The target is a DUF295 domain-containing protein from Strongyloidea.

Target sequence: MLSPIATVLLVVLVEWTTSSSSSCDPHLLELCPRCCAMLFSNYDCDIKEVLRLKVNGNGVLGAIWDDAPVAAIVRSGCLLELWDFRNQTGSHRSFGLDGYEIYQFDRYGFESVASSARCTCIK

Starting binder: GKTYTVTFKVTNTDADVDALEKAGIVLFAGENEDGKIVVMAIAKAKDPDKPSYVYSAVAIIDLSNADKKDATLTVTDADGNEYTIEATVTKN

Co-folded model of the target and the binder:
Amino acid sequence: MLSPIATVLLVVLVEWTTSSSSSCDPHLLELCPRCCAMLFSNYDCDIKEVLRLKVNGNGVLGAIWDDAPVAAIVRSGCLLELWDFRNQTGSHRSFGLDGYEIYQFDRYGFESVASSARCTCIK
Amino acid sequence: GKTYTVTFKVTNTDADVDALEKAGIVLFAGENEDGKIVVMAIAKAKDPDKPSYVYSAVAIIDLSNADKKDATLTVTDADGNEYTIEATVTKN
């Protein structure tokens, strides 16, 4: 007769743990007005672990960022292109110009794959 | 200010613009911050819950020394079909 109360308490505790501290927010682009995109090595978009790609940014991601990006924020009006290989070859994925700004690469089969990038903006 | 005319033509098949839309190919054209013309052909992913692109082609065209230039965009749709698209940019 008193067992239904315990079930309600378990549901409340689960909701408390899900409400904490996601910081992935397109307004993070305000910290870099010249950025076309921000690449992250974590899904929380922690700005301490960010690679900033400036407008018309192009090239190799570098030793620290090679195979590291798992998420991105892409500025409205811009297209982020990622490639598996350093010479903008191999597996390719593009993000942007579709009404969304935040991309989690595991949803696209591109988690920790990218070795090169290009980011291109239009007015 | 200056204006530009951008046209797109598929060159490797008989597909027209309507066929590109049905294949999930979106075409973009615009001016970048340096005043150069950017043209893009972008293939949509098949998954409606992930509105992203599986492939893209981008060209940047500088008309400072010409009234007209062409660019070739090669893009593959979500089914693996390849499209070769010629973009022509003309100063008005």

Every structure and outcome here is a computer prediction, plausible but untested by experiment.

Is binding predicted to be tighter or looser after p.Asn32Phe? Neither, really. On the binder's second strand, Asn32 only grazes the target's Asn56, Cys121 and Lys123. The larger phenylalanine rests against the target's Asn56 and Thr120 to no clear benefit, so the starting design remains the running best.

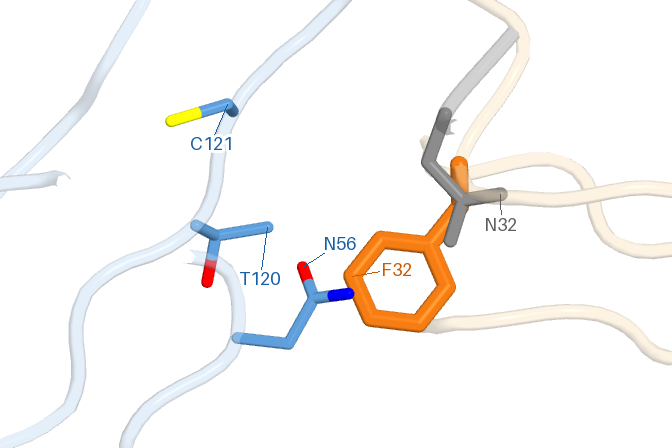
The p.Asn32Phe replacement near the target's Asn56, Thr120 and Cys121, with the old side chain gray, the new one orange and target residues blue. These views use one predicted model apiece and draw its polar contacts as dashes; the text follows the consensus of the predictions, so the two can differ.

Imagine a binder that differs from the running best only by p.Tyr53Glu + p.Tyr55Trp. How would its predicted affinity compare? It would be far lower, and the pair is dropped. Both positions lie on the fourth strand, where Tyr53 pairs backbones with the target's Ser94, lies against Leu97 and Asp98, and hydrogen-bonds to the Leu97 backbone. The binder's Tyr55 hardly reaches the target. The variant cannot be placed reliably, perhaps because a charged glutamate is a poor substitute for the ring at 53.

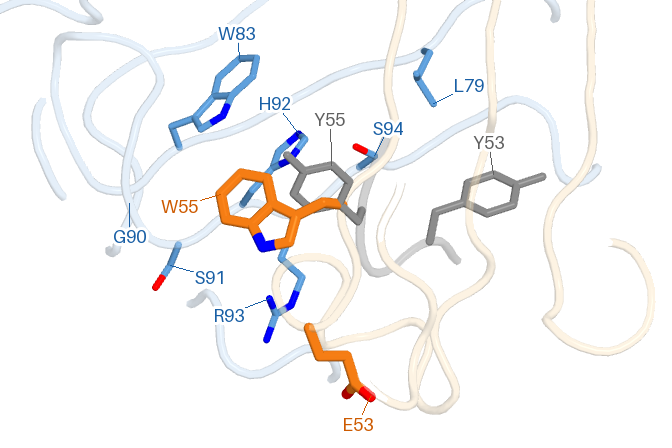
The p.Tyr53Glu + p.Tyr55Trp variant, overlaid on the earlier pose near the target's His92, Arg93 and Ser94.

If we swap in p.Gly30Arg, does the modelled binder hold on any differently? Yes, it loses hold, and glycine stays. Gly30, on the second strand, just skims the target's Ile122. The variant's position is uncertain, but a long, charged side chain may be hard to fit here.

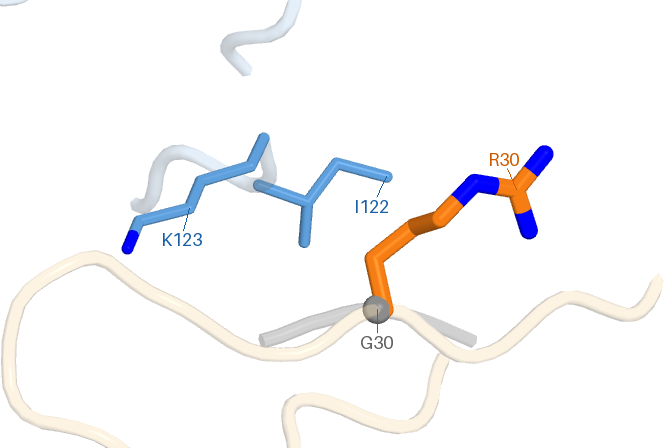
The p.Gly30Arg variant, overlaid on the earlier pose beside the target's Ile122 and Lys123.

Should we expect tighter or looser binding after p.Pro51Ile + p.Tyr53Ala? Far looser, so neither is kept. The binder's Pro51 sits in a loop against the target's Tyr100. Isoleucine gives up proline's rigidity, while alanine removes the ring at 53. No dependable binding position emerges, and either loss could be responsible.

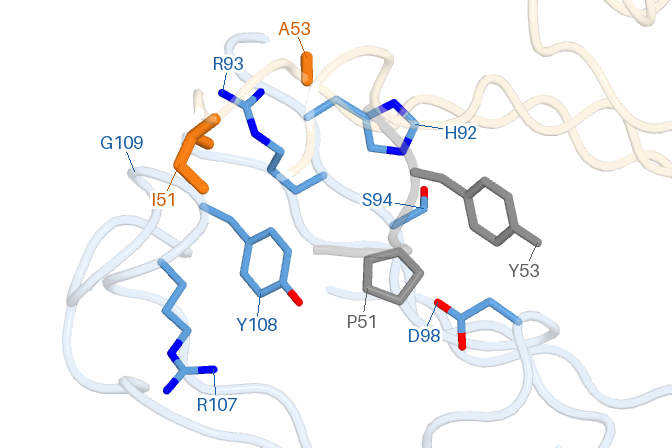
The p.Pro51Ile + p.Tyr53Ala variant, overlaid on the earlier pose near the target's Ser94, Asp98 and Tyr108.

Picture the running best with just p.Ile42Leu. How would its computed affinity compare? It would be far higher, making this the new running best. On the third strand, both side chains touch the target's Leu79, but contacts shift elsewhere. The binder's Asp34, Pro51 and Ser52 gain hydrogen bonds to the target's Asn56, Tyr108 and Arg93, respectively. Meanwhile its Lys50 loses a bond to the target's Arg107 backbone, and its Tyr53 no longer rests on Leu97 and Asp98. Leucine branches farther from the backbone than isoleucine, which may let the surfaces settle together better.

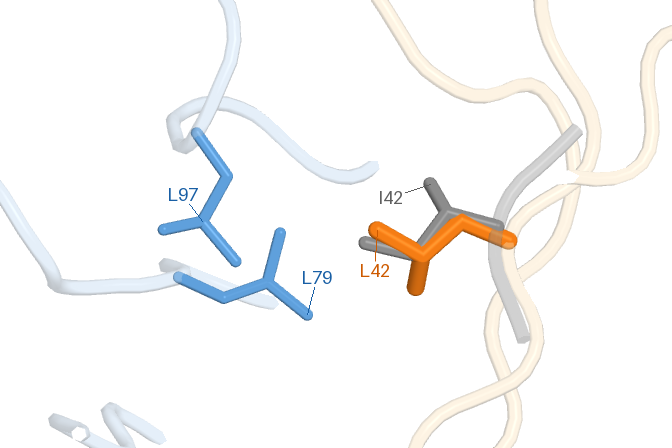
The p.Ile42Leu replacement beside the target's Leu79 and Leu97.

Does p.Glu33Gln + p.Lys50Ile change the predicted hold? Yes, it weakens it, and the pair is discarded. On the second strand, Gln33 trades a glancing contact with the target's Lys123 for one with Val55. In the binder's loop, Lys50 lies along the target's Arg107 and Tyr108, whereas the shorter isoleucine reaches only Tyr108. The binder's Pro51 also loses its hydrogen bond to that tyrosine, so the loop may be the source of the cost.

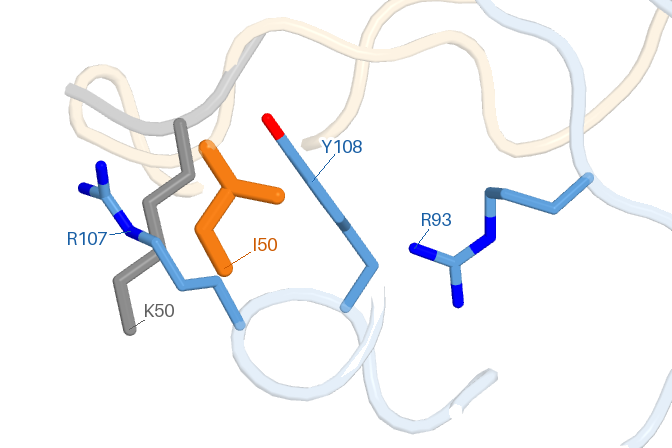
The p.Lys50Ile replacement near the target's Arg93, Arg107 and Tyr108.

Tighter or looser in the model after p.Tyr55Ser? Tighter, and the serine joins the running best. Old and new side chains alike merely brush the target's His92. The binder's Lys50 regains its bond to the target's Arg107 backbone, while its Asp34 loses the one to Asn56. These contacts offer no clear explanation, though a small residue may leave the fourth strand more room.

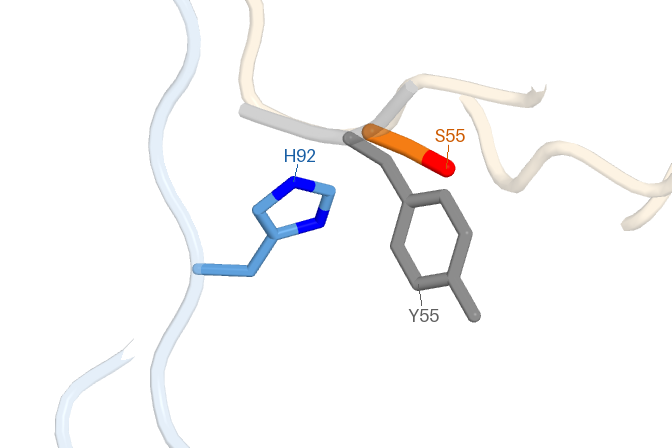
The p.Tyr55Ser replacement beside the target's His92.

Suppose the only difference is p.Glu33Lys. How would the expected affinity compare? It would be roughly unchanged, so glutamate stays. Reversing the charge breaks a salt bridge with the target's Arg34 and leaves Lys33 faintly touching Lys123. The binder's Glu31 also loses its backbone bond to the target's Lys123. The salt bridge seems dispensable, as exposed ones often are.

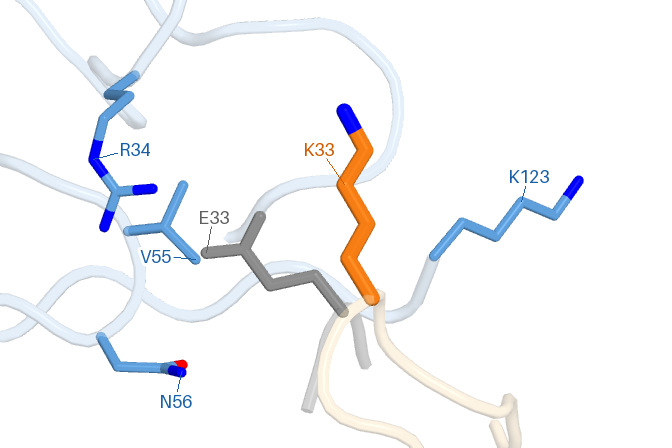
The p.Glu33Lys replacement among the target's Arg34, Val55, Asn56 and Lys123.

With p.Glu31Met + p.Val58Ser swapped in, is the binder predicted to hold on differently? Yes, much more weakly, and both are set aside. Met31 keeps the backbone bond to the target's Lys123 but gives up a negative charge near it. On the fourth strand, Val58 rests against the target's Thr120, whereas the small, polar serine only skims Glu81 and Arg118. Losing that nonpolar contact is a plausible cause, though the step does not isolate it.

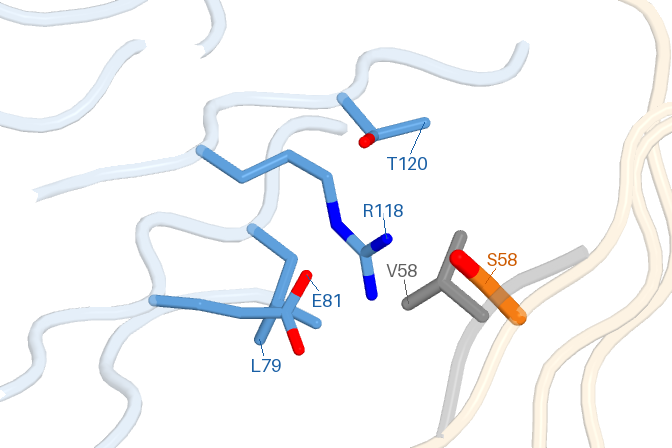
The p.Val58Ser replacement near the target's Leu79, Glu81, Arg118 and Thr120.

Is tighter or looser binding expected after p.Phe28Lys + p.Glu31Asp? Tighter, and both replacements carry forward. On the second strand, Lys28 touches the target's Leu97 and Ile122 as phenylalanine did, presumably through its hydrocarbon stem. The shorter Asp31 keeps the backbone bond to the target's Lys123 and now nestles against it too. The binder's Asn32 and Glu33 gain hydrogen bonds to the target's Asn56, and Asn32 also bonds to the Cys121 backbone. This step alone cannot divide the credit.

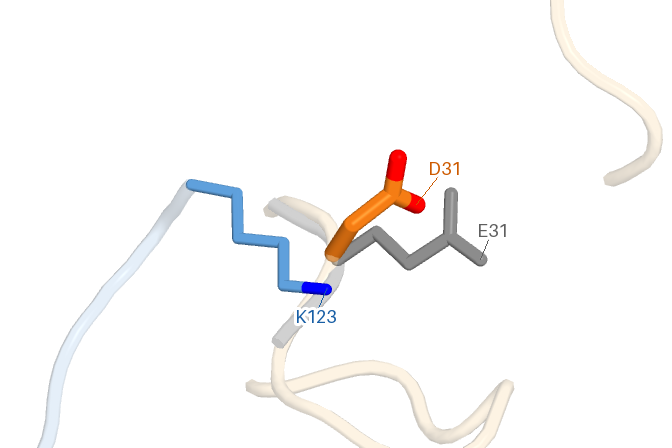
The p.Glu31Asp replacement beside the target's Lys123.

Imagine adding p.Gly30Ala + p.Asn32Asp. How would the modelled affinity compare? It would be similar, and the running best stands. Alanine's methyl group meets the target's Ile122, while Asp32 loses the hydrogen bonds that asparagine makes to the target's Asn56 and Cys121. A gain may offset a loss, or neither may matter much.

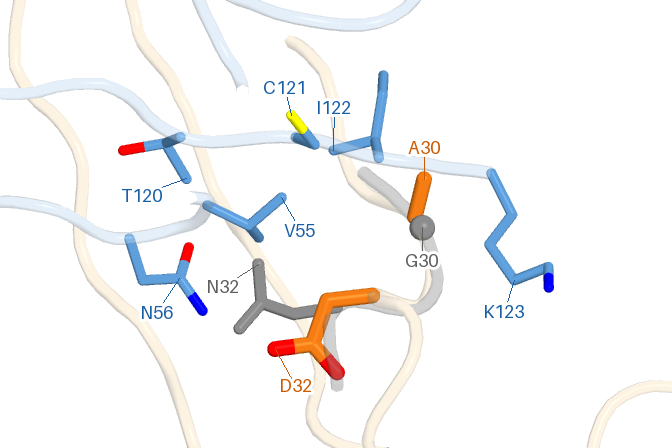
The p.Gly30Ala + p.Asn32Asp replacements near the target's Asn56, Cys121 and Ile122.

Does swapping in p.Tyr53Trp + p.Ser56Arg alter the computed hold? Yes, it loosens it, so neither stays. Tryptophan reaches the target's Leu97 and Asp98 but gives up tyrosine's contact with Leu79, its backbone pairing with Ser94 and its bond to the Leu97 backbone. Farther along the fourth strand, Ser56 hydrogen-bonds to the target's Glu81, His92 and Ser94. Arginine loses the Glu81 bond despite its complementary charge. The larger side chains may crowd this stretch.

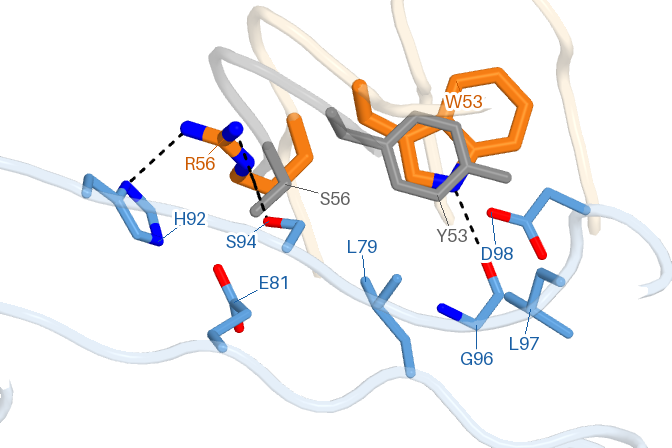
The p.Tyr53Trp + p.Ser56Arg replacements near the target's Leu79, Glu81, His92, Ser94 and Leu97.

Tighter or looser predicted binding after p.Glu33Asp + p.Ser52Gly? Looser, and the pair is left behind. The shorter Asp33 loses touch with the target's Val55 and Asn56. In the binder's loop, Ser52 hydrogen-bonds to the target's Arg93 and tucks against Phe95 and Tyr108, whereas glycine offers only a backbone bond to Asp98. Since position 33 tolerates a charge reversal, the missing serine is the likelier cause.

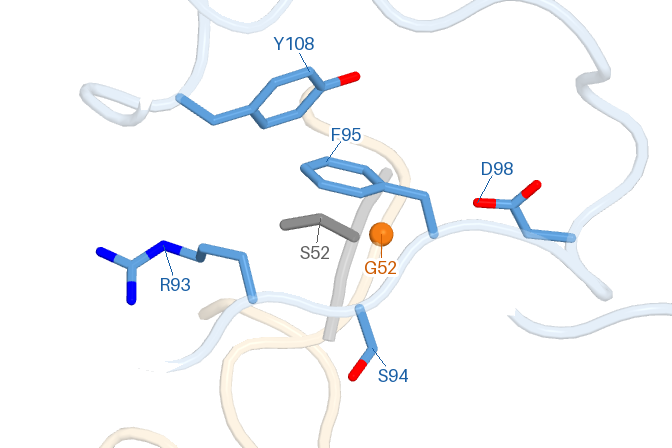
The p.Ser52Gly replacement near the target's Arg93, Phe95, Asp98 and Tyr108.

Consider p.Gly30Ala alone. How would its expected affinity compare with the running best? It would be about equal, and glycine is retained. The methyl again meets the target's Ile122, but the binder's Lys28 slips off that residue and its Asn32 loses the bond to the target's Asn56. Position 30 appears to accept alanine, unlike arginine, without profiting from it.

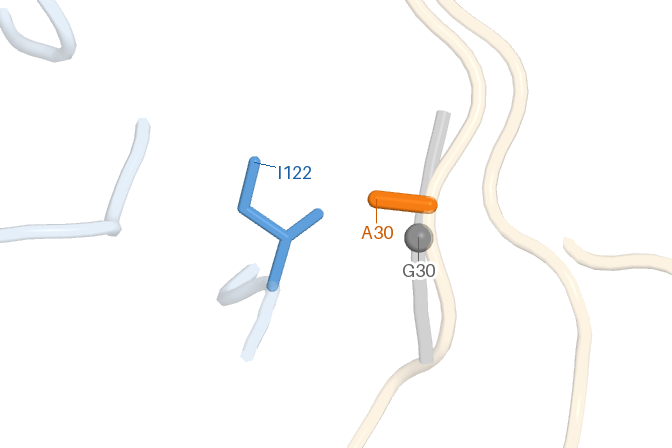
The p.Gly30Ala replacement beside the target's Ile122.

If we introduce p.Glu33Leu + p.Tyr53Met, does the modelled hold change? Yes, it becomes far weaker, and both are dropped. Leu33 cannot make glutamate's hydrogen bond to the target's Asn56. Met53 preserves the backbone pairing with the target's Ser94 but loses the Leu79 contact and the bonds to the Gly96 and Leu97 backbones. The binder's Ser52 also lets go of the target's Arg93. A flexible, nonpolar chain probably cannot stand in for tyrosine's ring and hydroxyl.

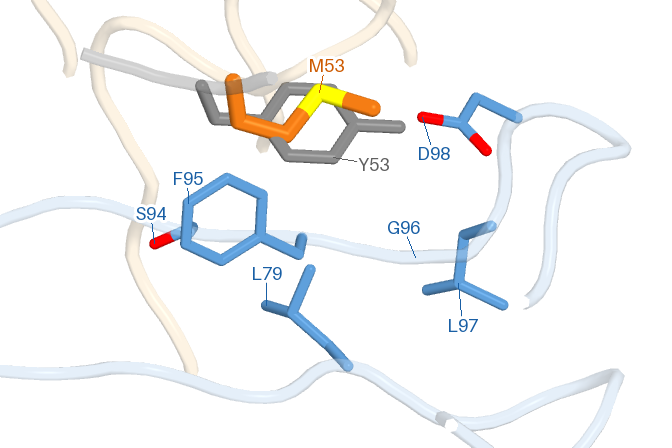
The p.Tyr53Met replacement near the target's Leu79, Ser94, Gly96 and Leu97.

Does the model give tighter or looser binding after p.Val58Ile? Neither, really, so valine stays. Isoleucine keeps the contact with the target's Thr120 and extends to Leu79 and Glu81. Valine apparently supplies enough nonpolar surface already.

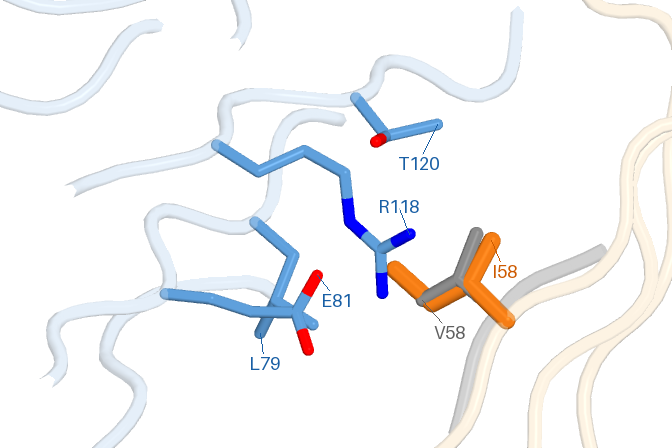
The p.Val58Ile replacement among the target's Leu79, Glu81, Arg118 and Thr120.

Imagine a version differing only by p.Ala29Lys. How would its predicted affinity compare? It would be much the same, and the running best is unchanged. At this second-strand position, both residues scarcely reach the target's Ile122, suggesting that the side chain points away from the interface.

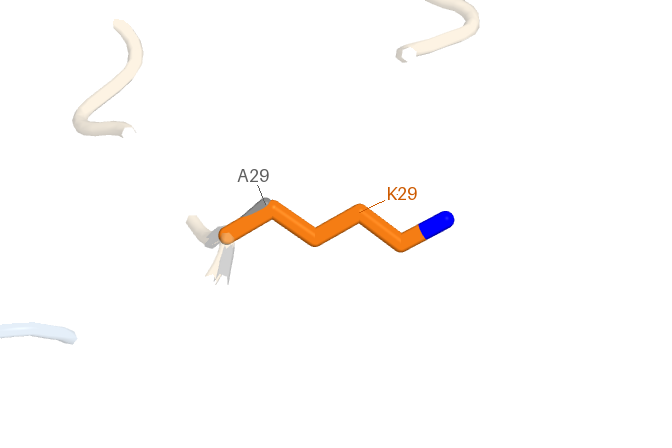
The p.Ala29Lys replacement, with no target residue close enough to be drawn.

Would p.Met40Phe be expected to hold on any differently? Not really, so methionine stays. On the third strand, either side chain covers the target's Leu79, Leu97, Thr120 and Ile122. This largely hydrophobic patch seems to accept both shapes, even though the binder's Asn32 loses its hydrogen bonds.

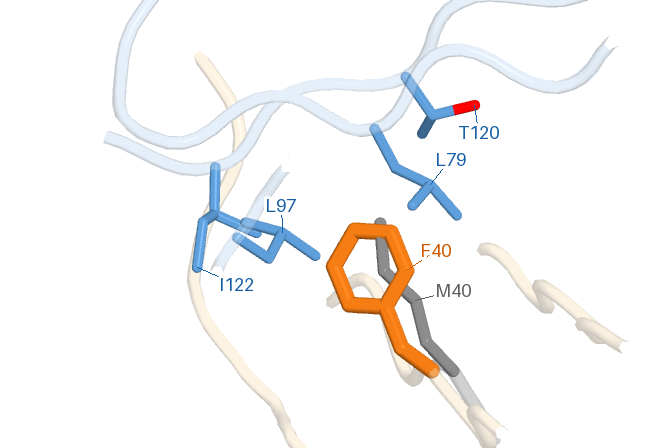
The p.Met40Phe replacement against the target's Leu79, Leu97, Thr120 and Ile122.

Tighter or looser computed binding after p.Lys28Phe? Looser, so lysine stays. Both residues touch the target's Leu97 and Ile122, and the contacts do not explain the difference. Still, this reversal shows that the model prefers lysine here in its own right, at least alongside the binder's Asp31.

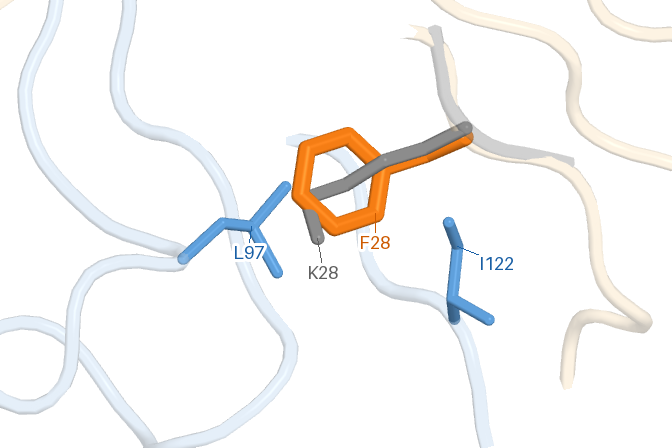
The p.Lys28Phe replacement beside the target's Leu97 and Ile122.

The overall best design carries p.Phe28Lys + p.Glu31Asp + p.Ile42Leu + p.Tyr55Ser. It is predicted to bind far better than the starting design, and its interface is modelled with confidence.

Final binder: GKTYTVTFKVTNTDADVDALEKAGIVLKAGDNEDGKIVVMALAKAKDPDKPSYVSSAVAIIDLSNADKKDATLTVTDADGNEYTIEATVTKN

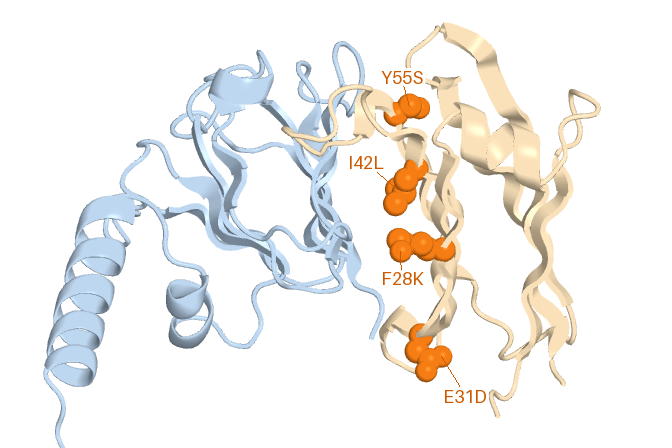
The whole final complex, with the target pale blue, the binder pale orange and side chains that differ from the start shown as orange spheres.

For this target, the predictions favor a binder that covers the patch around Leu79, Leu97, Thr120 and Ile122 with nonpolar side chains. On the binder, that means leucine rather than isoleucine at 42, methionine or phenylalanine at 40, and valine or isoleucine at 58. At the patch's edge, lysine at 28 does better than phenylalanine.

They also favor polar anchors around that patch. The binder's Tyr53 bonds to the target's backbone at Ser94, Gly96 and Leu97, and every variant without it fares worse, although each carries a second replacement. Serines suit binder positions 52, 55 and 56, with Ser52 bonding to the target's Arg93 and Ser56 to its Glu81, His92 and Ser94. The binder's Lys50 and Pro51 lie against the target's Tyr108, while its Asp31 pairs backbones with Lys123.

Binder positions 29, 32 and 33 look more forgiving, and extra contacts do not by themselves improve predicted binding. The model argues against arginine at 30 and, less certainly, against stripping down the loop at 50 to 52, adding bulk at 55 or 56, or putting a small polar residue at 58.